Designing a minibinder against bacterial dihydrofolate reductase

A tyrosine marks this site on bacterial dihydrofolate reductase, lying between a glutamate-rich helix and the ends of the enzyme's chain. Binding has not been measured, and every structure and outcome here comes from computational prediction.

Target: MVLSFIVAASENNAIGVHNELPWRLPEDLKFFKRTTLGKPVIMGRRTFESLGKPLPGRLNVVLSQSGNITLPEGVLLFDSLAESIERVEEEDVAEAFIIGGGKIFELAMPYVDRMYITRVHTTINNADAFFPSIDHSHWKLVWEEKHTHDDKHEYDYTFQQFERIEL

Starting minibinder, 67 residues: MKSFDDMTLAEIYEYVSSVPVKKSPRLRRIKLMILDILAGPKRDSPSSRKRLKKFFEKAVKLAEEAQ

Backbone model:
């Protein structure tokens, strides 16, 4: 199984302000949906709470150290990233996604094989959640697609795909 | 190979370090999970031993399937 990040991050790696996205990018939301649909998604508790409801058509897996959380039917709970990854391996899928937040991305960086990054071409000065810095000696950009702002998109953005460099 | 229950942490480390992970993302991750437990301050605890057994047995199975 390939384990992937999927994230939208600003030029300064901002991914959130007070548990919300700092932008509204409808085409990024469509990209996220078509890329993850039918596949397992692993996330931290705060990211799950910000969704308001489980992502439809996907196995939702939530990471939390608190064992006293009530989750909707069909949502899995783990207190170990390693155990959650091995649980999604049992789904016999080609790819699974880690969707945030910042602490989960940082913890999971050694384990992922691929990153889907939407680079949002702005700086967010009041962010409280961040994507970790990318070590480009370990990661190769293999694809990108540039998009300009429009009447529905406040910022220019670029879809990027990175693959782990095998050493 | 001797049973996991009879292996020392050093023997577990040596086996895992020798396992080739080429073109096996799952085996690469399991190797990292085992090495992370072995590097941790609670590596001798019964709970860590149980986790090591689970991951080690998966690593052996995946290594055999890759041959």
């Amino acid at each position: 199984m390939v384990l992937s990040f999927i994230v939208a991050a600003s030029e300064n790696n901002a991914i959130g302000v007070h548990n919300e996205l700092p932008w509204r990018l409808p085409e990024d939301l469509k990209f996220f949906k078509r890329t993850t649909l039918g596949k397992p998604v692993i996330m931290g508790r705060r990211t799950f709470e910000s969704l308001g409801k489980p992502l439809p058509g996907r196995l939702n897996v939530v990471l939390s150290q608190s064992g006293n959380i009530t989750l909707p039917e069909g949502v899995l709970l783990f207190d170990s990233l390693a155990e959650s990854i091995e649980r999604v391996e049992e789904e016999d899928v080609a790819e699974a996604f880690i969707i945030g937040g910042g602490k989960i991305f940082e913890l999971a960086m050694p384990y992922v094989d691929r990153m889907y990054i939407t680079r949002v071409h702005t700086t967010i000065n009041n962010a409280d959640a961040f994507f970790p810095s990318i070590d480009h000696s370990h990661w190769k950009l293999v694809w990108e697609e540039k998009h300009t702002h429009d009447d529905k998109h406040e910022y220019d953005y670029t879809f990027q795909q990175f693959e782990r460099i095998e050493l | 190979m001797k049973s996991f229950d009879d292996m020392t942490l050093a023997e577990i480390y040596e086996y895992v370090s020798s396992v080739p992970v080429k073109k096996s993302p799952r085996l690469r991750r399991i190797k990292l999970m085992i090495l992370d437990i072995l590097a941790g301050p609670k590596r001798d605890s019964p709970s860590s031993r149980k986790r090591l057994k689970k991951f080690f047995e998966k690593a052996v199975k995946l290594a055999e399937e890759a041959q």

The tyrosine is the target's Y111. With A82 and I85 it forms a nonpolar patch, bordered by acidic D79, E83, E86, E89, E90 and D113. The binder presents its second and third helices to this surface. Each variant is built from the best design so far, the incumbent, and compared with it.

1. What happens with M33→F in helix 2 and A59→F in helix 3? Prediction: the variant ranks better and becomes the incumbent. Like the methionine before it, F33 rests on the target's A82, I85 and Y111, and a broad, rigid ring may fill that patch better. The binder's D36 also gains a hydrogen bond to Y111, and its F55 settles against A82. Position 59 makes no lasting target contact with either side chain, although an indirect contribution remains possible.

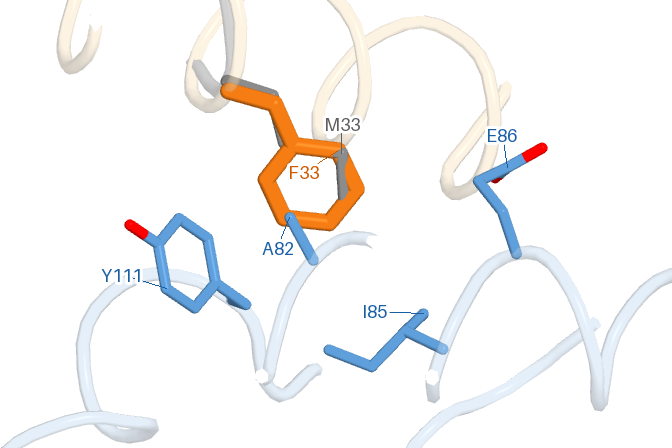
M33→F beside the target's A82, I85, E86 and Y111, with the old side chain gray, the new one orange and target residues blue. Here and below, any dashes link polar atoms that lie close in one sampled model; a bond that most other predictions lack is treated as absent in the text.

2. How does the binder fare with K22→G in a loop and I30→L in helix 2? Prediction: it binds more tightly, and both substitutions are carried forward. Glycine gives up the lysine's contact with the target's L167, while L30 lies against the target's E86 just as isoleucine did. These contacts do not explain the gain. Leucine generally suits a helix better than isoleucine, but either substitution could be responsible.

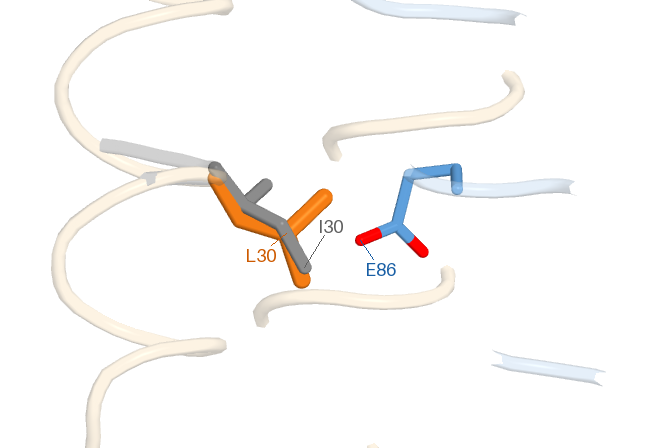
I30→L next to the target's E86.

3. What follows from R28→V and R29→M, neighbors in helix 2? Prediction: affinity is far lower, and the incumbent stays. Both arginines form salt bridges with the target's D113 and hydrogen bonds to its backbone, R28 at P110 and Y111, R29 at M1 and Y111. R29 also pairs with E89 and lies along L3 and Y111. Nonpolar side chains offer neither the charge nor the hydrogen bond donors, which probably explains why the variant cannot be placed reliably on the target.

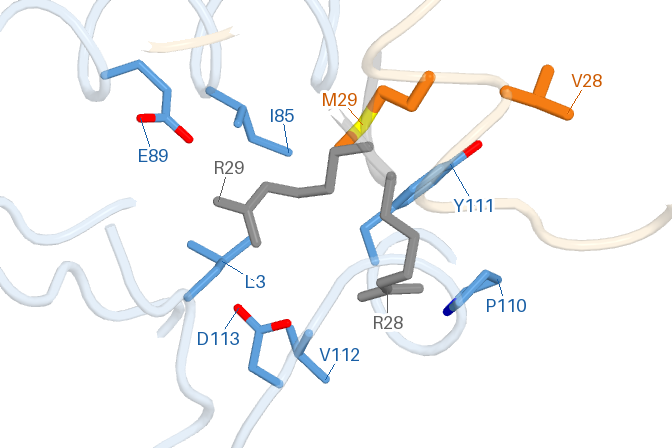
R28→V and R29→M among the target's L3, E89, P110, Y111 and D113.

4. What is the effect of L30→P in helix 2 with K58→R in helix 3? Prediction: the effect is strongly negative, so neither is kept. Position 30 loses its contact with the target's E86, and R58 only grazes E89 where lysine paired with E86. The binder's R26 lets go of E86 and E89, and its D36 of Y111, despite new contacts with E166 and P110. Proline lacks the backbone NH that a helix needs, so distortion of helix 2 is a plausible cause.

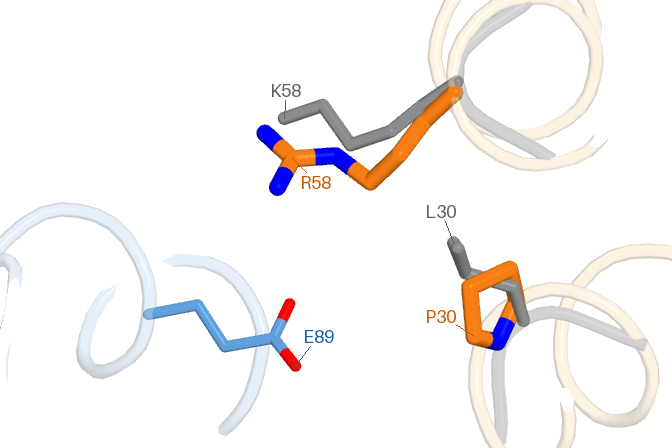
K58→R and L30→P with the target's E89, the old binder laid onto the new pose.

5. What do R51→Q and F55→G do in helix 3? Prediction: the variant binds much more weakly and is set aside. R51 bridges the target's D79 and E83, whereas neutral glutamine merely brushes S80 and E83. Glycine removes the ring that covers A82, E83 and E86, and the binder's F33 slips off I85. Charge pairing and packing vanish together, so their shares of the loss are unknown.

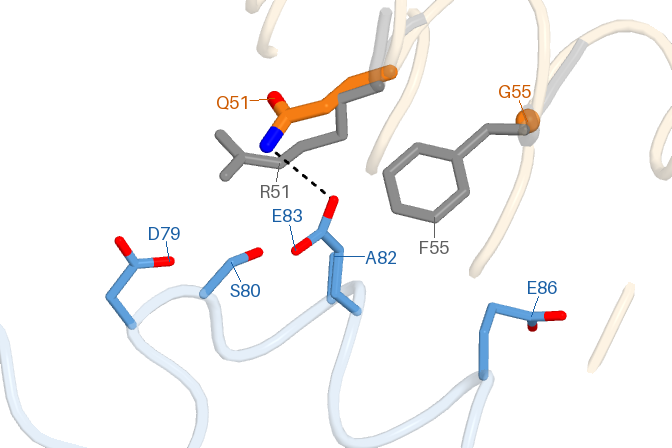
R51→Q and F55→G facing the target's D79, S80, A82, E83 and E86.

6. How do D36→H in helix 2 and R43→K in a loop compare with the incumbent? Prediction: affinity is about the same, and the incumbent remains. Histidine trades the aspartate's hydrogen bond to the target's Y111 for a glancing contact, and position 43 has no regular partner on the target before or after. That hydrogen bond therefore seems dispensable.

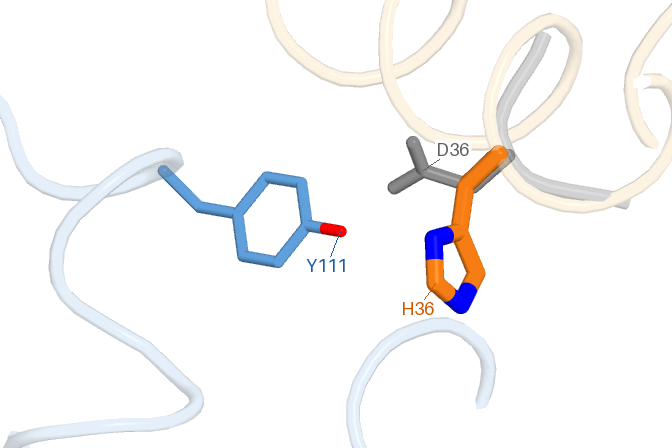
D36→H beside the target's Y111.

7. What comes of L30→F in helix 2 with R51→G in helix 3? Prediction: the variant ranks far worse and is dropped. F30 still meets the target's E86, but glycine forfeits the salt bridges to D79 and E83. The binder's R26 loses E86 and its F55 loses E83, although K54 now touches E86. As in variant 5, removing R51 accompanies a large loss, but the bulkier residue at 30 may contribute.

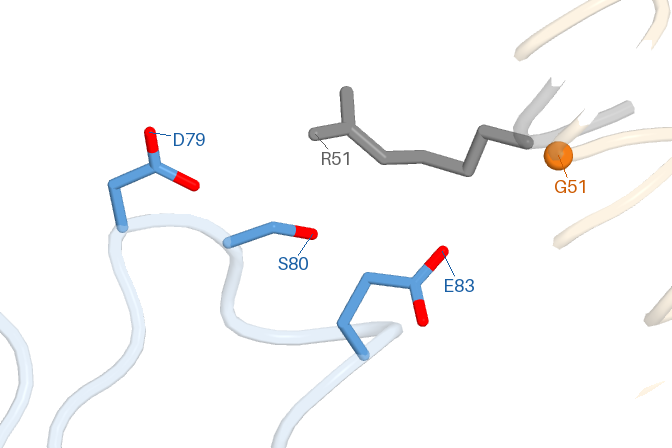
R51→G opposite the target's D79, S80 and E83.

8. What if helix 2 carries F33→M and D36→H? Prediction: binding is weaker, so the incumbent stands. Methionine keeps the target's A82, I85 and Y111 but misses E86, which the ring also reaches in the incumbent. H36 again makes only slight contact with Y111. Since D36→H makes little difference in variant 6, the loss of phenylalanine is the likelier cause.

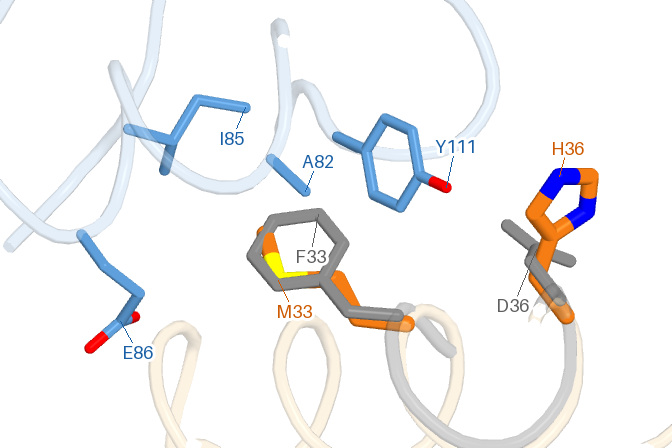
F33→M and D36→H with the target's A82, I85, E86 and Y111.

9. What is the result of K42→G in a loop and A66→L at the end of helix 3? Prediction: the ranking is essentially unchanged, and neither is adopted. Neither position holds a contact with the target, before or after, which may be why both tolerate such different side chains.

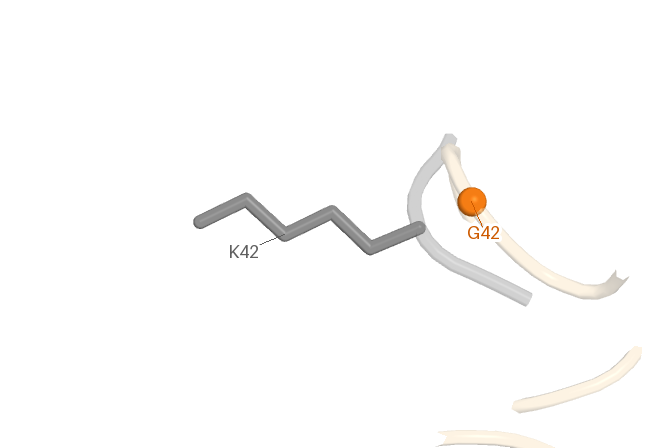
K42→G, with no target residue near enough to be drawn.

10. Where do L30→A and F33→I in helix 2 leave the design? Prediction: affinity is much lower, and the incumbent is retained. Alanine falls short of the target's E86, and isoleucine keeps A82 and Y111 but not I85 or E86. The binder's R26, D36 and R51 also lose contacts, while its K58 gains a salt bridge to E89. Shrinking two side chains on one helix face probably leaves the center of the interface underfilled.

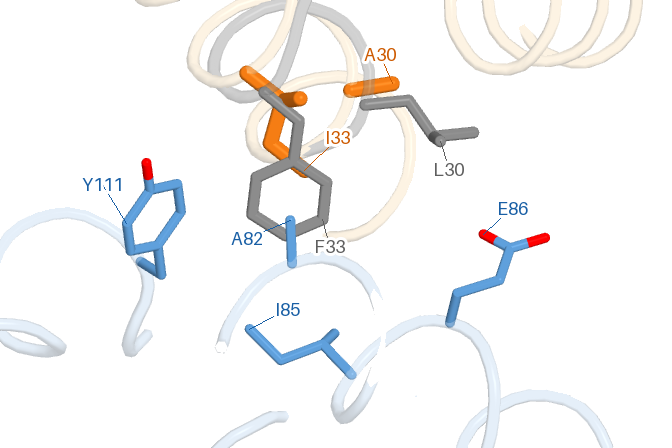
F33→I and L30→A near the target's A82, I85, E86 and Y111.

11. What about P25→T and R29→A in helix 2? Prediction: the variant ranks far worse and goes no further. No dependable binding arrangement emerges. P25 only skims the target's M1 and D113, whereas R29 supplies salt bridges, backbone hydrogen bonds and packing that alanine cannot. The arginine looks like the greater loss, though proline may also help shape the start of the helix.

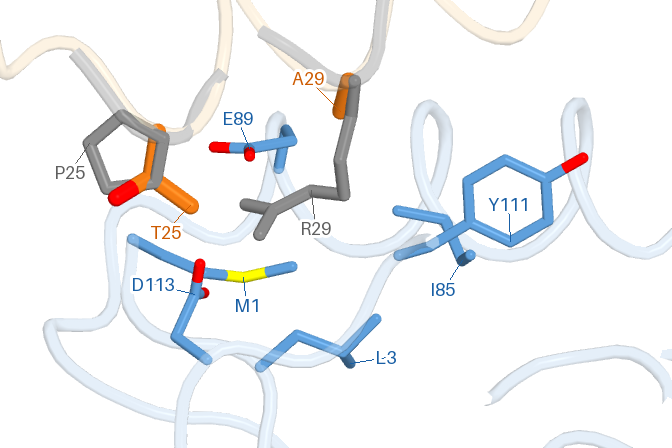
R29→A and P25→T near the target's M1, L3, E89, Y111 and D113, with the variant laid onto the earlier design's pose.

12. How does helix 2 respond to R28→K and R29→K? Prediction: binding is much weaker, and the arginines stay. K28 pairs with the target's E166 in place of D113, loses the backbone hydrogen bonds to P110 and Y111, and remains near positively charged R164. K29 keeps M1, L3 and D113 but loses E89 and Y111. Charge alone is apparently insufficient: arginine's flat guanidinium group can donate hydrogen bonds across a wider span than lysine's amine.

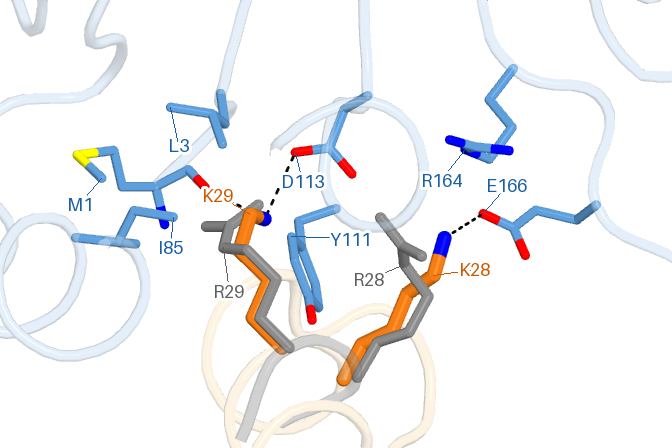
R28→K and R29→K among the target's M1, L3, Y111, D113, R164 and E166.

13. What happens with R29→N and D36→W in helix 2? Prediction: the effect is large and negative, leaving the incumbent in place. The variant has no trustworthy position on the target. Asparagine is polar, but it is neutral and probably too short to span the target's M1, E89 and D113 as R29 does. Tryptophan in place of D36 could also crowd Y111.

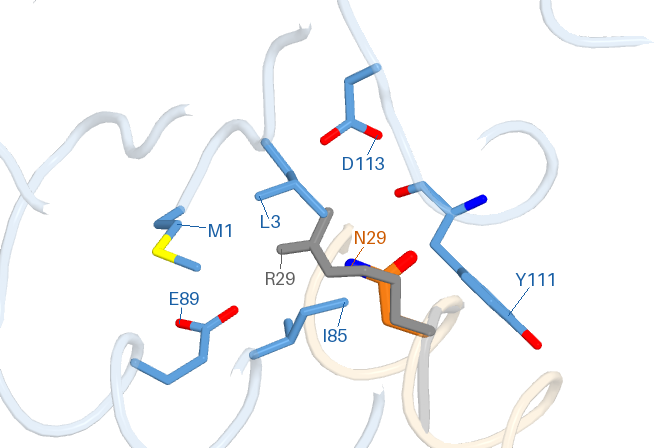
R29→N near the target's M1, L3, E89, Y111 and D113, with the variant laid onto the earlier design's pose.

14. How does S3→R in the N-terminal loop fare alongside F33→M in helix 2? Prediction: the variant ranks worse and is not kept. Position 3 makes no persistent target contact either way. M33 again misses the target's E86, and the binder's D36 loses its hydrogen bond to Y111. The resemblance to variant 8 points toward position 33.

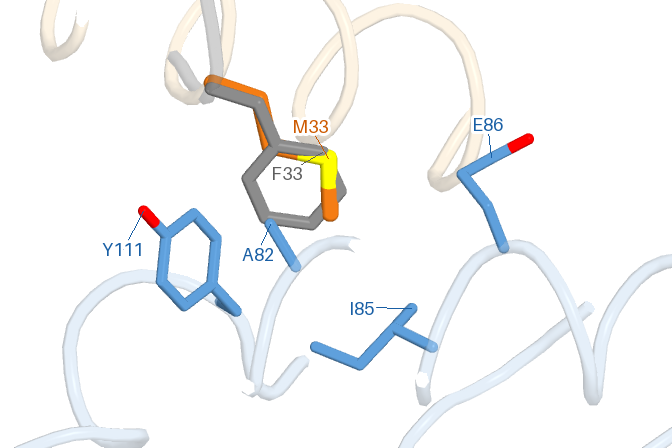
F33→M against the target's A82, I85, E86 and Y111.

15. What do V19→T in a loop and S47→K in helix 3 bring? Prediction: affinity is higher, and this variant becomes the incumbent. Serine has no lasting target contact, but the longer, positive K47 forms a salt bridge with the target's D79, already a partner of the binder's R51. Position 19 stays out of the interface. The new charge pair is the likely explanation, although it is not tested alone.

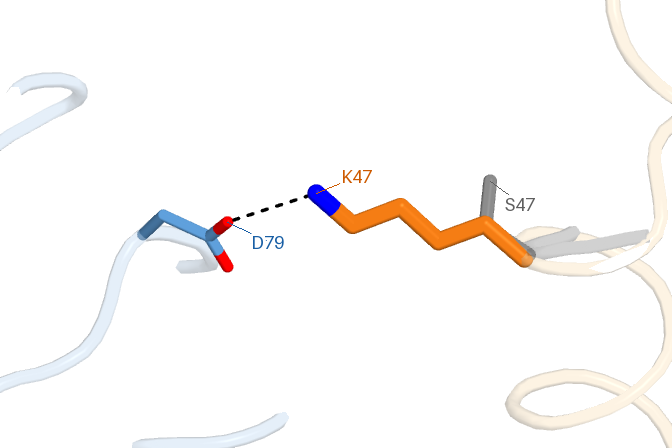
S47→K with the target's D79.

16. What follows from R29→H and F33→H in helix 2? Prediction: the variant binds far more weakly and is discarded. H29 hydrogen bonds to the target's D113 and the backbone of Y111, but loses M1, L3 and both salt bridges. H33 hydrogen bonds to E89 and gives up Y111. The binder's R26 and L30 come away from E86, while its R28 and L32 gain contacts. Histidine, polar and mostly neutral, seems to replace neither a long cation nor a nonpolar ring.

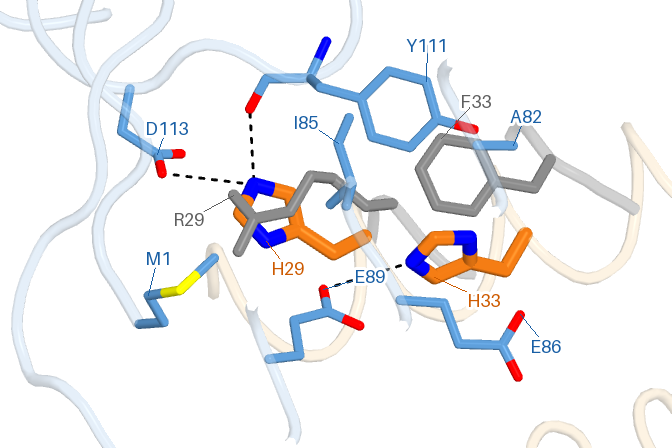
R29→H and F33→H among the target's M1, A82, I85, E86, E89, Y111 and D113.

17. What is the effect of S3→K in the N-terminal loop with F33→M in helix 2? Prediction: affinity is lower, and the incumbent holds. Like serine, K3 finds no steady partner on the target. Methionine lacks the ring's contact with the target's E86, and the bond from the binder's D36 to Y111 disappears. A similar loss with each accompanying substitution strengthens the case for phenylalanine at 33.

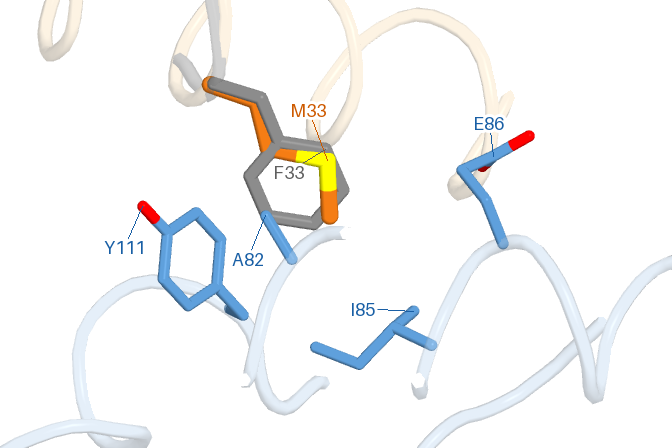
F33→M beside the target's A82, I85, E86 and Y111.

18. What comes of R26→Y and L30→M in helix 2? Prediction: the variant ranks far worse, so neither is carried forward. Tyrosine lies against the target's E86 and E89 and hydrogen bonds to E86, but cannot reproduce arginine's salt bridges to them. M30 hardly reaches E86. Lost charge pairing and looser packing may both count.

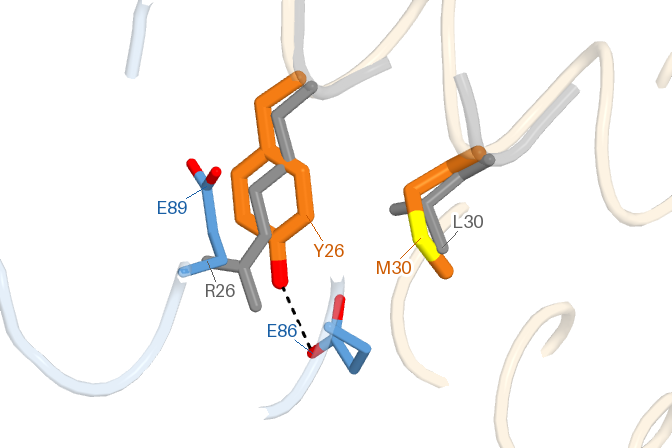
R26→Y and L30→M facing the target's E86 and E89.

The best design overall is variant 15, carrying V19→T, K22→G, I30→L, M33→F, S47→K and A59→F. It is predicted to bind far more tightly than the starting design, with a confidently modelled interface.

Final sequence: MKSFDDMTLAEIYEYVSSTPVGKSPRLRRLKLFILDILAGPKRDSPKSRKRLKKFFEKFVKLAEEAQ

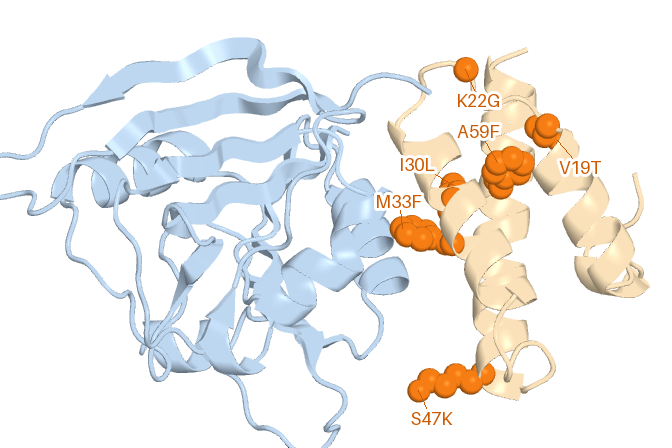
The whole final complex, with the target pale blue, the binder pale orange and side chains that differ from the start shown as orange spheres.

For this target, the predictions favor a nonpolar center ringed by long, positive side chains. The center takes phenylalanine at binder position 33, over the target's A82, I85, E86 and Y111. It is supported by the binder's F55 on A82, E83 and E86, L30 on E86, and L32 on Y111.

At the rim, they favor arginine at 28 and 29, where it can reach both the target's D113 and nearby backbone oxygens. Every variant replacing R29 ranks far worse, though each carries a second substitution. The binder's R26 serves the target's E86 and E89, its R51 serves D79 and E83, and its K47 and K58 pair with D79 and E90, respectively.

The predictions argue against neutralizing these arginines, exchanging R28 and R29 together for lysines, shrinking the central side chains, or putting proline at 30. They leave more freedom at binder positions 42, 43 and 66, and the hydrogen bond from position 36 appears optional.